Q: One face of a reverse transcriptase zinc-binding domain-containing protein from Brassica mixes aromatic rings with arginines and polar side chains. How can a small helical binder cover the rings while satisfying the polar groups?

The target is: MVKWNQGIDGGCAFCKQQLETRDHLFFRCTYSSSLWTRLMCQLMGTHYTEEWSNLILFMSQSPLSRTQMFLARYVFQTTLYMIWRERNARKHGEKPRPQETLFRVIDRQIKNRTSTIKTQDKNLENAFQAWIVSVGT

The starting 66-residue minibinder is: DSSFQEALEEALDKAFEKAMEVDENGGSSEAQEAFQDAFFEFMRILFGPDFDDDDEEFIEDFLELL

Predicted structure:
């Protein structure tokens, strides 16, 4: 059972203006929302959402191409981990990292993974180029 | 579809539960291993047949660097 709002301070480590909840952290908070938009707005297109329940629906319904869904799922899991790690770092008094730093790490991870996909899988073969087009880097 | 969504939600709930236990237990090796196991189970459900042993090793290296 997940126990949100536990610990000494139940407030969001990023905005410090709302309680920490799953739905706030992923992705209604201004910090996480700005990161999420930059990563996913173009890729998800009309399916773009910052609402957790709609996002889980999106991931399970798979409405995009195989390559685009692979990218979306990969960005999703990487972003969850990066935000959680930054949240923990801030709660333990470490120097806050701006969302630009998290974006750069996530972008590199996606590029590293998509550059190693075998060329026999045509849908996944184009993953690196699809990512470059979606984020413009 | 609804069973995939339910499996995904359950796996994410477990991964967050284990992630919070790492934070509560000062990062013990047992807690970190339990989180890694839950996170990879979430990934196996999320990616299905597109997730293999090469992906597991790649992600392990990424998680250790952070």

A: Its three helices offer both nonpolar and acidic side chains, and each trial replaces some of them in the best design so far. All structures and outcomes here are computational predictions about the interface, not measurements.

Q: The first trial is Met20Glu/Leu63Arg/Leu66Glu. Met20 lies against target Trp4 and Trp84, and both leucines against Tyr81. What happens?

A: Predicted binding is greatly reduced, and no reliable pose emerges. Charging these nonpolar contacts together may cost too much, though no single replacement can be blamed.

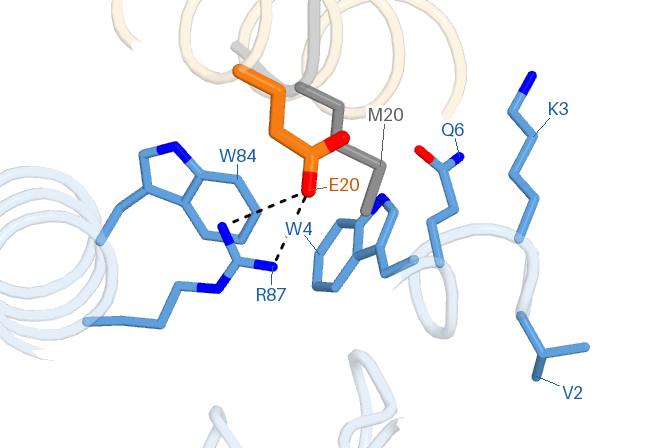
Met20Glu beside target Trp4, Trp84 and Arg87, with the old side chain gray, the new one orange and target residues blue. These views use one predicted model apiece and draw its polar contacts as dashes; the text counts only contacts that most of the models share.

Q: And Gln5Arg/Ala19Gly/Phe58Ser? Gln5 grazes target Ser60, Ala19 meets Trp84, and Phe58 rests on Gln109, Asn112 and Arg113.

A: Predicted binding is essentially unchanged, so the starting design stays. All three new residues make only glancing contact, suggesting that the ring at 58 is dispensable here.

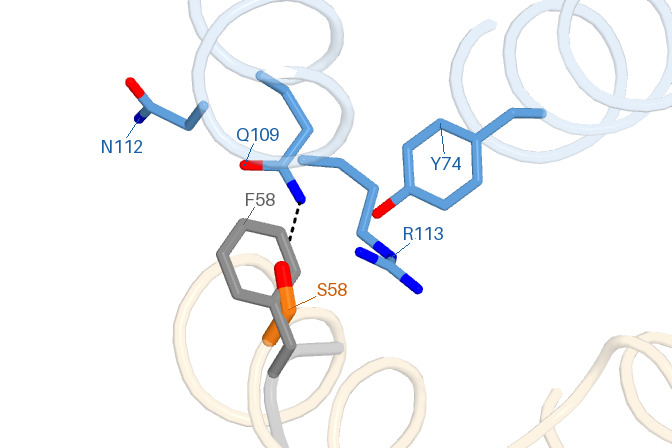
Phe58Ser with target Gln109, Asn112 and Arg113.

Q: Next is Phe4His/Met43Ile/Phe62Gln. Phe4 touches target Ser60, Met43 touches Gln77, and Phe62 sits among Thr78, Tyr81, Met82, Val105 and Gln109.

A: This comes out ahead in the prediction, and all three replacements are carried forward. His4 hydrogen-bonds to target Ser60, Ile43 still meets Gln77, and Gln62 hydrogen-bonds to Tyr74, Gln77 and Thr78. Polar groups that a phenyl ring cannot satisfy gain partners, which may explain the joint benefit.

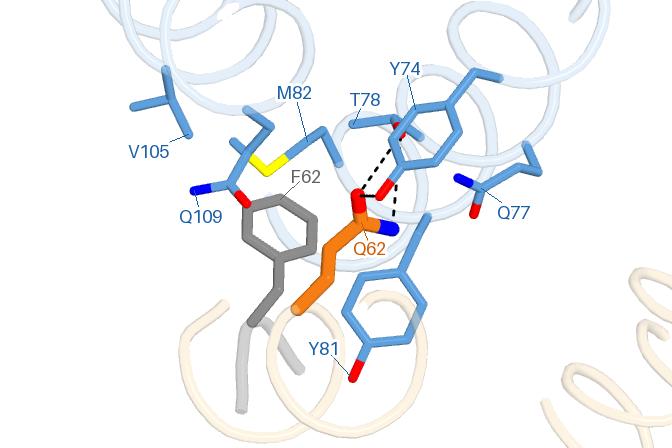
Phe62Gln among target Tyr74, Gln77, Thr78 and Tyr81.

Q: What about Gln36Leu/Phe47Leu/Ile59Thr? Gln36 skims target Tyr81, Phe47 nestles against Phe70, Arg73 and Tyr74, and Ile59 leans on Tyr74.

A: The set is predicted to be very harmful. The binder shifts, taking Leu36 to target Ser60 and Leu47 to Arg22 and Phe26, while Thr59 has no stable partner. Weaker packing around target Tyr74 is a plausible cause.

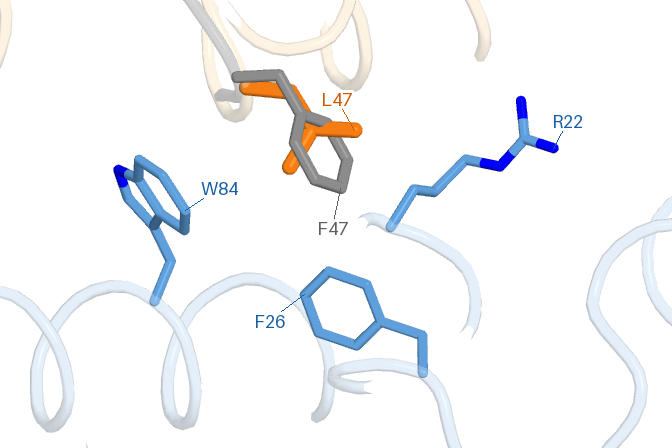
Phe47Leu, with the binders superimposed, and target Arg22, Phe26 and Trp84.

Q: How does Met20Glu/Asp23Val/Phe58Ala fare? Met20 covers target Trp4 and Trp84, Asp23 pairs with Arg87, and Phe58 contacts Arg113 and Thr116.

A: It is predicted to be harmless but no improvement, and is not kept. Binder Glu20 takes over the salt bridge to target Arg87, Val23 meets Asn88 and His92, and Ala58 still reaches Arg113. One acid apparently substitutes for the other.

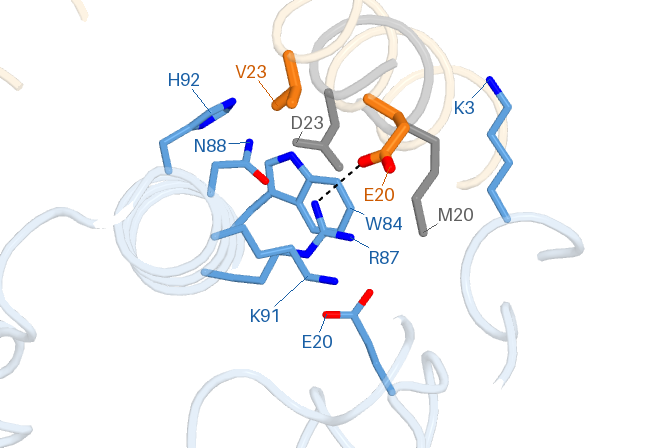
Met20Glu/Asp23Val near target Trp84, Arg87, Asn88 and His92.

Q: Now Asp13Tyr/Leu46Glu/Gln62Tyr. Asp13 brushes target Arg22, Leu46 fits among Met59, Arg73, Phe76 and Gln77, and Gln62 hydrogen-bonds around Thr78.

A: The variant falls far behind in the prediction, without a dependable pose. Burying a carboxylate at 46 is probably costly, and tyrosine may not reproduce glutamine's hydrogen bonds.

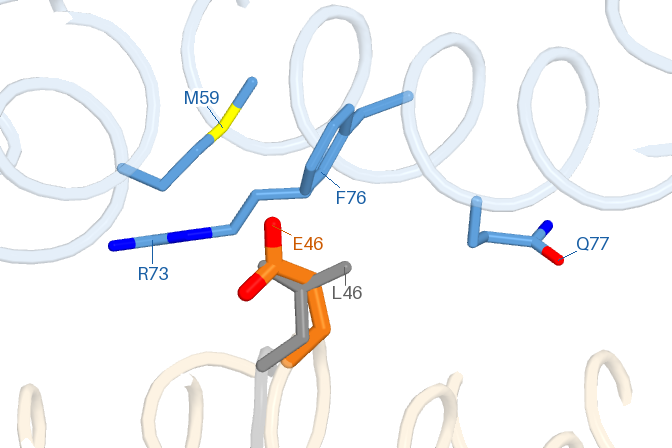
Leu46Glu, overlaid on the earlier pose, with target Met59, Arg73, Phe76 and Gln77.

Q: What of Phe47Asp/Asp50His/Leu65Ala? Phe47 adjoins target Phe70, Arg73 and Tyr74, while Asp50 only skirts Arg66, and Leu65 Arg85.

A: Predicted binding is sharply reduced, and the binder's placement is uncertain. Losing Phe47 is the likeliest cause, since a small acid cannot cover aromatic rings.

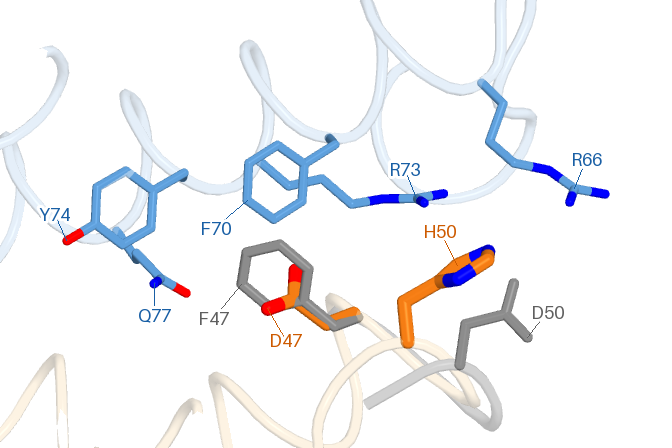
Phe47Asp/Asp50His near target Arg66, Phe70, Arg73 and Tyr74.

Q: And Gln5Glu/Glu9Ala/Asp23Val? Gln5 contacts target Leu57 and Ser60, Glu9 lies on Ile56, and Asp23 bridges to Arg87.

A: These are predicted to be very harmful, leaving no credible pose. Unlike the earlier Val23 variant, this one has no acid at 20 to serve target Arg87. That may matter, as may shortening Glu9.

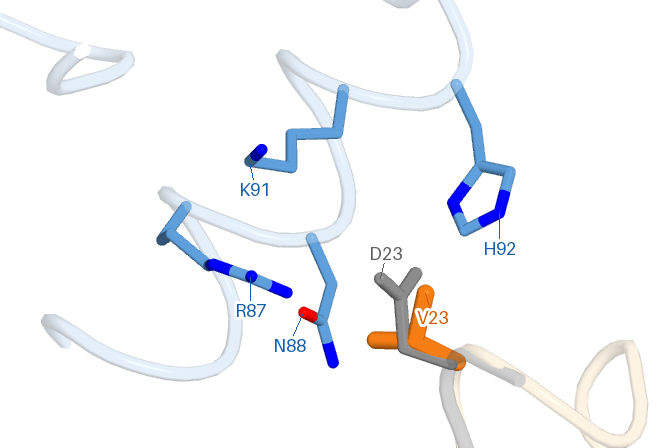
Asp23Val, overlaid on the earlier pose, with target Arg87, Asn88 and His92.

Q: Consider Gln5Gly/Phe39Leu/Leu46His. Gln5 meets target Leu57, Phe39 spans Gln77 and Tyr81, and Leu46 sits between Met59 and Phe76.

A: It comes out far behind in the prediction, with no trustworthy pose. Histidine may be too polar for leucine's niche, and glycine could loosen the first helix.

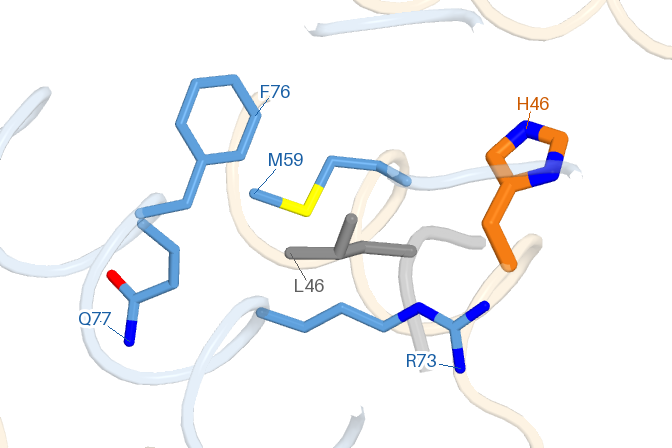
Leu46His among target Met59, Arg73, Phe76 and Gln77.

Q: What does Asp50Trp/Gln62Leu/Leu63Tyr do? Asp50 grazes target Arg66, Gln62 hydrogen-bonds to Tyr74, Gln77 and Thr78, and Leu63 holds Tyr81.

A: Predicted binding drops steeply, and the pose moves. Trp50 and Leu62 only brush the target, and Tyr63 has no lasting contact. Leucine's side chain cannot hydrogen-bond, which may help unseat the third helix.

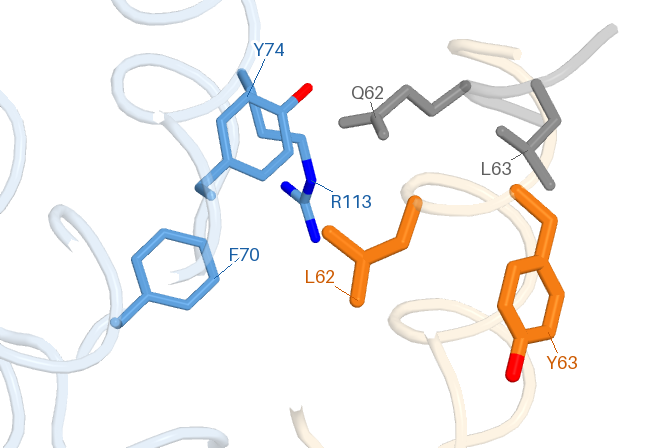
Gln62Leu/Leu63Tyr, with the binders superimposed, and target Phe70, Tyr74 and Arg113.

Q: Then comes Gln5Asp/Glu17Ala/Leu66His. Gln5 touches target Leu57, Glu17 skims Met1 and Val2, and Leu66 rests on Tyr81, Met82 and Gln109.

A: The combination is predicted to be severely harmful, and no convincing pose forms. Histidine may cover target Tyr81 poorly, while aspartate is unfavorable within helices.

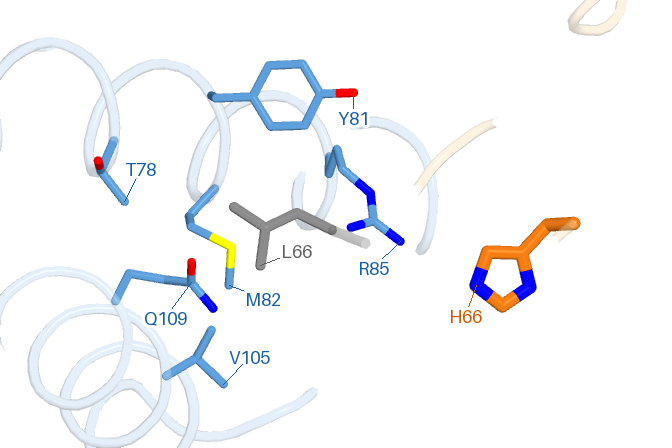
Leu66His, overlaid on the earlier pose, with target Tyr81, Met82, Arg85 and Gln109.

Q: How about Asp13Trp/Phe42Asn/Leu63Gly? Asp13 lightly touches target Val2 and Arg22, Phe42 covers Phe76, Gln77 and Leu80, and Leu63 meets Tyr81.

A: Predicted binding is much reduced, in a different pose. Trp13 reaches target Trp4 and Arg22, but Asn42 and Gly63 have no steady partners. The new ring apparently cannot repay the lost nonpolar packing.

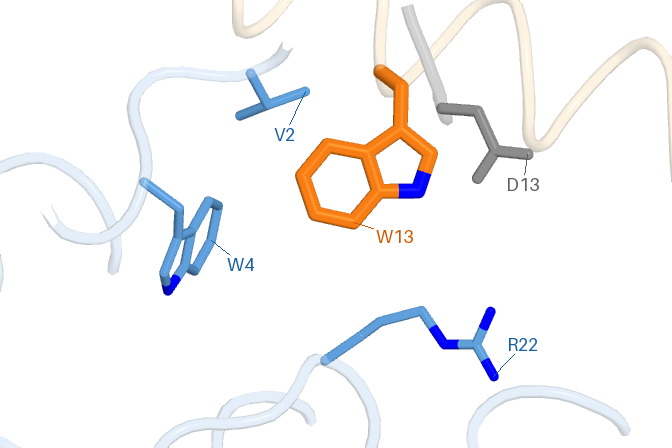
Asp13Trp beside target Val2, Trp4 and Arg22.

Q: Next, Gln36Glu/Leu46Gln/Leu65Arg. Gln36 and Leu65 graze target Tyr81 and Arg85, respectively, while Leu46 contacts Met59, Arg73, Phe76 and Gln77.

A: This lands far behind in the prediction. Gln46 hydrogen-bonds to the backbone of target Arg73 but loses Met59 and Phe76, while Glu36 and Arg65 make no stable contact. As with glutamate and histidine, polarity seems ill suited to position 46.

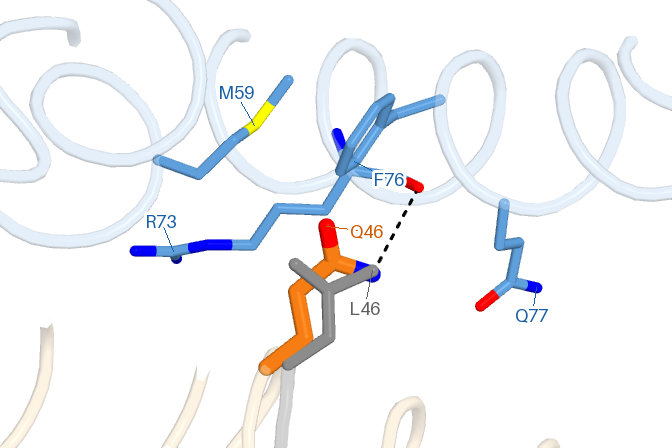
Leu46Gln with target Met59, Arg73, Phe76 and Gln77.

Q: And Phe39His/Asp55Leu/Leu65Asp? Phe39 lies on target Gln77 and Tyr81, Asp55 pairs with Arg113, and Leu65 brushes Arg85.

A: Predicted binding is improved, and all three are carried forward. Leu55 takes over target Tyr74 from binder Ile59, His39 only grazes Gln77, and Asp65 has no steady partner. Elsewhere, binder Glu9 and Asp13 gain salt bridges to target Arg22. The new packing and charge pairing may both contribute.

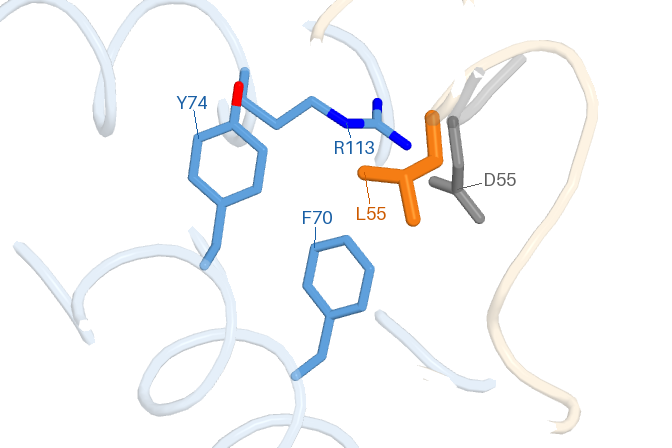
Asp55Leu near target Phe70, Tyr74 and Arg113.

Q: What follows from Gln5Val/Phe42Ile/Leu46Tyr? Gln5 meets target Leu57, and Phe42 and Leu46 flank Phe76.

A: They are predicted to be strongly harmful. Val5 keeps target Leu57, but the binder shifts, and Ile42 and Tyr46 lose steady contact. This patch probably demands shape as well as nonpolar surface.

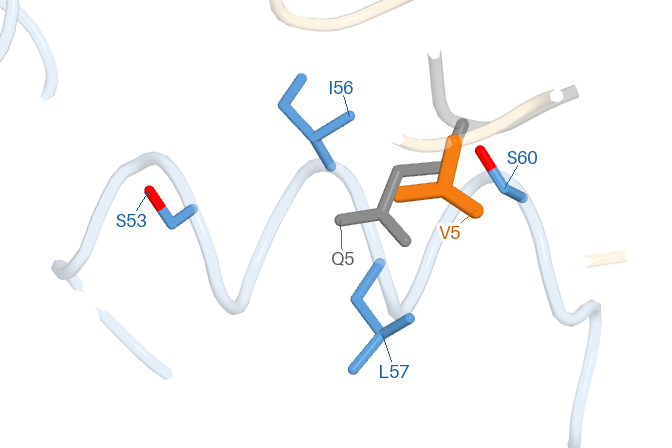
Gln5Val with target Ile56, Leu57 and Ser60.

Q: Now Asp50Phe/Leu55Glu/Phe58Val. Asp50 touches target Phe70, Leu55 covers Tyr74, and Phe58 rests on Arg113 and Thr116.

A: It trails badly in the prediction. In a shifted pose, Phe50 lies against target Arg66, Met69, Phe70 and Arg73, Glu55 pairs with Arg66 but nears Asp121, and Val58 disengages. Charge repulsion and lost packing on target Tyr81 may outweigh the gains.

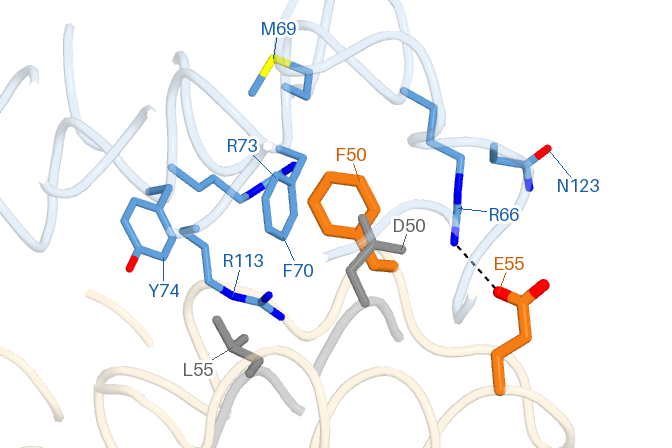
Asp50Phe/Leu55Glu near target Arg66, Phe70, Arg73 and Tyr74.

Q: And Leu8Phe/Phe58Asp/Leu66Glu? Leu8 contacts target Ile56, Phe58 contacts Arg113 and Thr116, and Leu66 contacts Tyr81 and Arg85.

A: Predicted binding is reduced. Phe8 adds target Met59 and Asp58 keeps Arg113, but Glu66 retains Arg85 without Tyr81, and binder His4 leaves target Ser60. These losses may explain the decline.

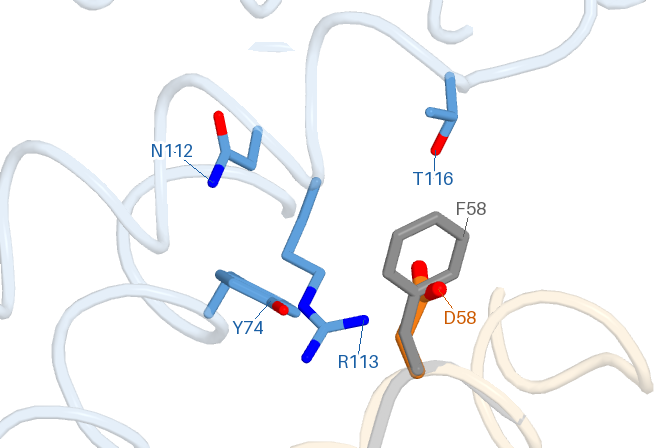
Phe58Asp beside target Asn112, Arg113 and Thr116.

Q: Which design is best overall?

A: The one combining Phe4His/Met43Ile/Phe62Gln with Phe39His/Asp55Leu/Leu65Asp. It comes out far ahead of the start in the prediction, with a confidently modelled interface.

Its sequence is: DSSHQEALEEALDKAFEKAMEVDENGGSSEAQEAFQDAHFEFIRILFGPDFDDDLEEFIEDQLEDL

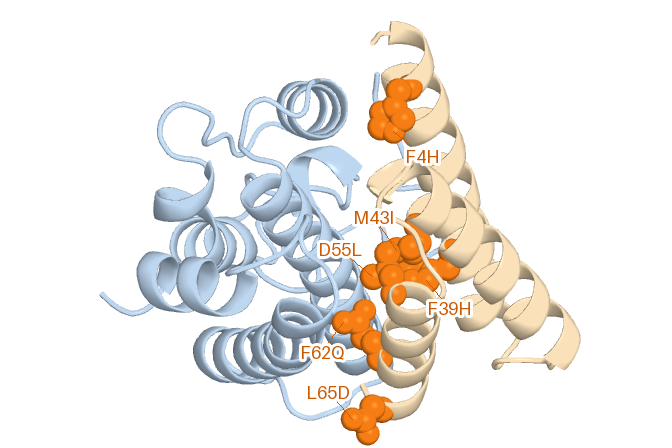
The final complex, with the target pale blue, the binder pale orange and side chains that differ from the start as orange spheres.

Q: What does this target want from a binder?

A: The predictions favor a closely fitted nonpolar core, although grouped replacements leave individual contributions uncertain. Binder Phe42 and Leu46 cover target Phe76, Phe47 and Leu55 cover Tyr74, and Leu63 and Leu66 cover Tyr81. Binder Phe16, never replaced, lies against target Trp4, Phe26 and Trp84.

Around that core, they favor matched polar partners: histidine at binder position 4 for target Ser60, glutamine at 62 for Gln77 and Thr78, acids at 9 and 13 for Arg22, and an acid at 23 or 20 for Arg87. Binder position 58 appears to tolerate small residues.

They disfavor polar or bulkier residues at 46, shrinking the rings at 42 and 47, uncovering target Tyr81, and gaining peripheral contacts at the core's expense.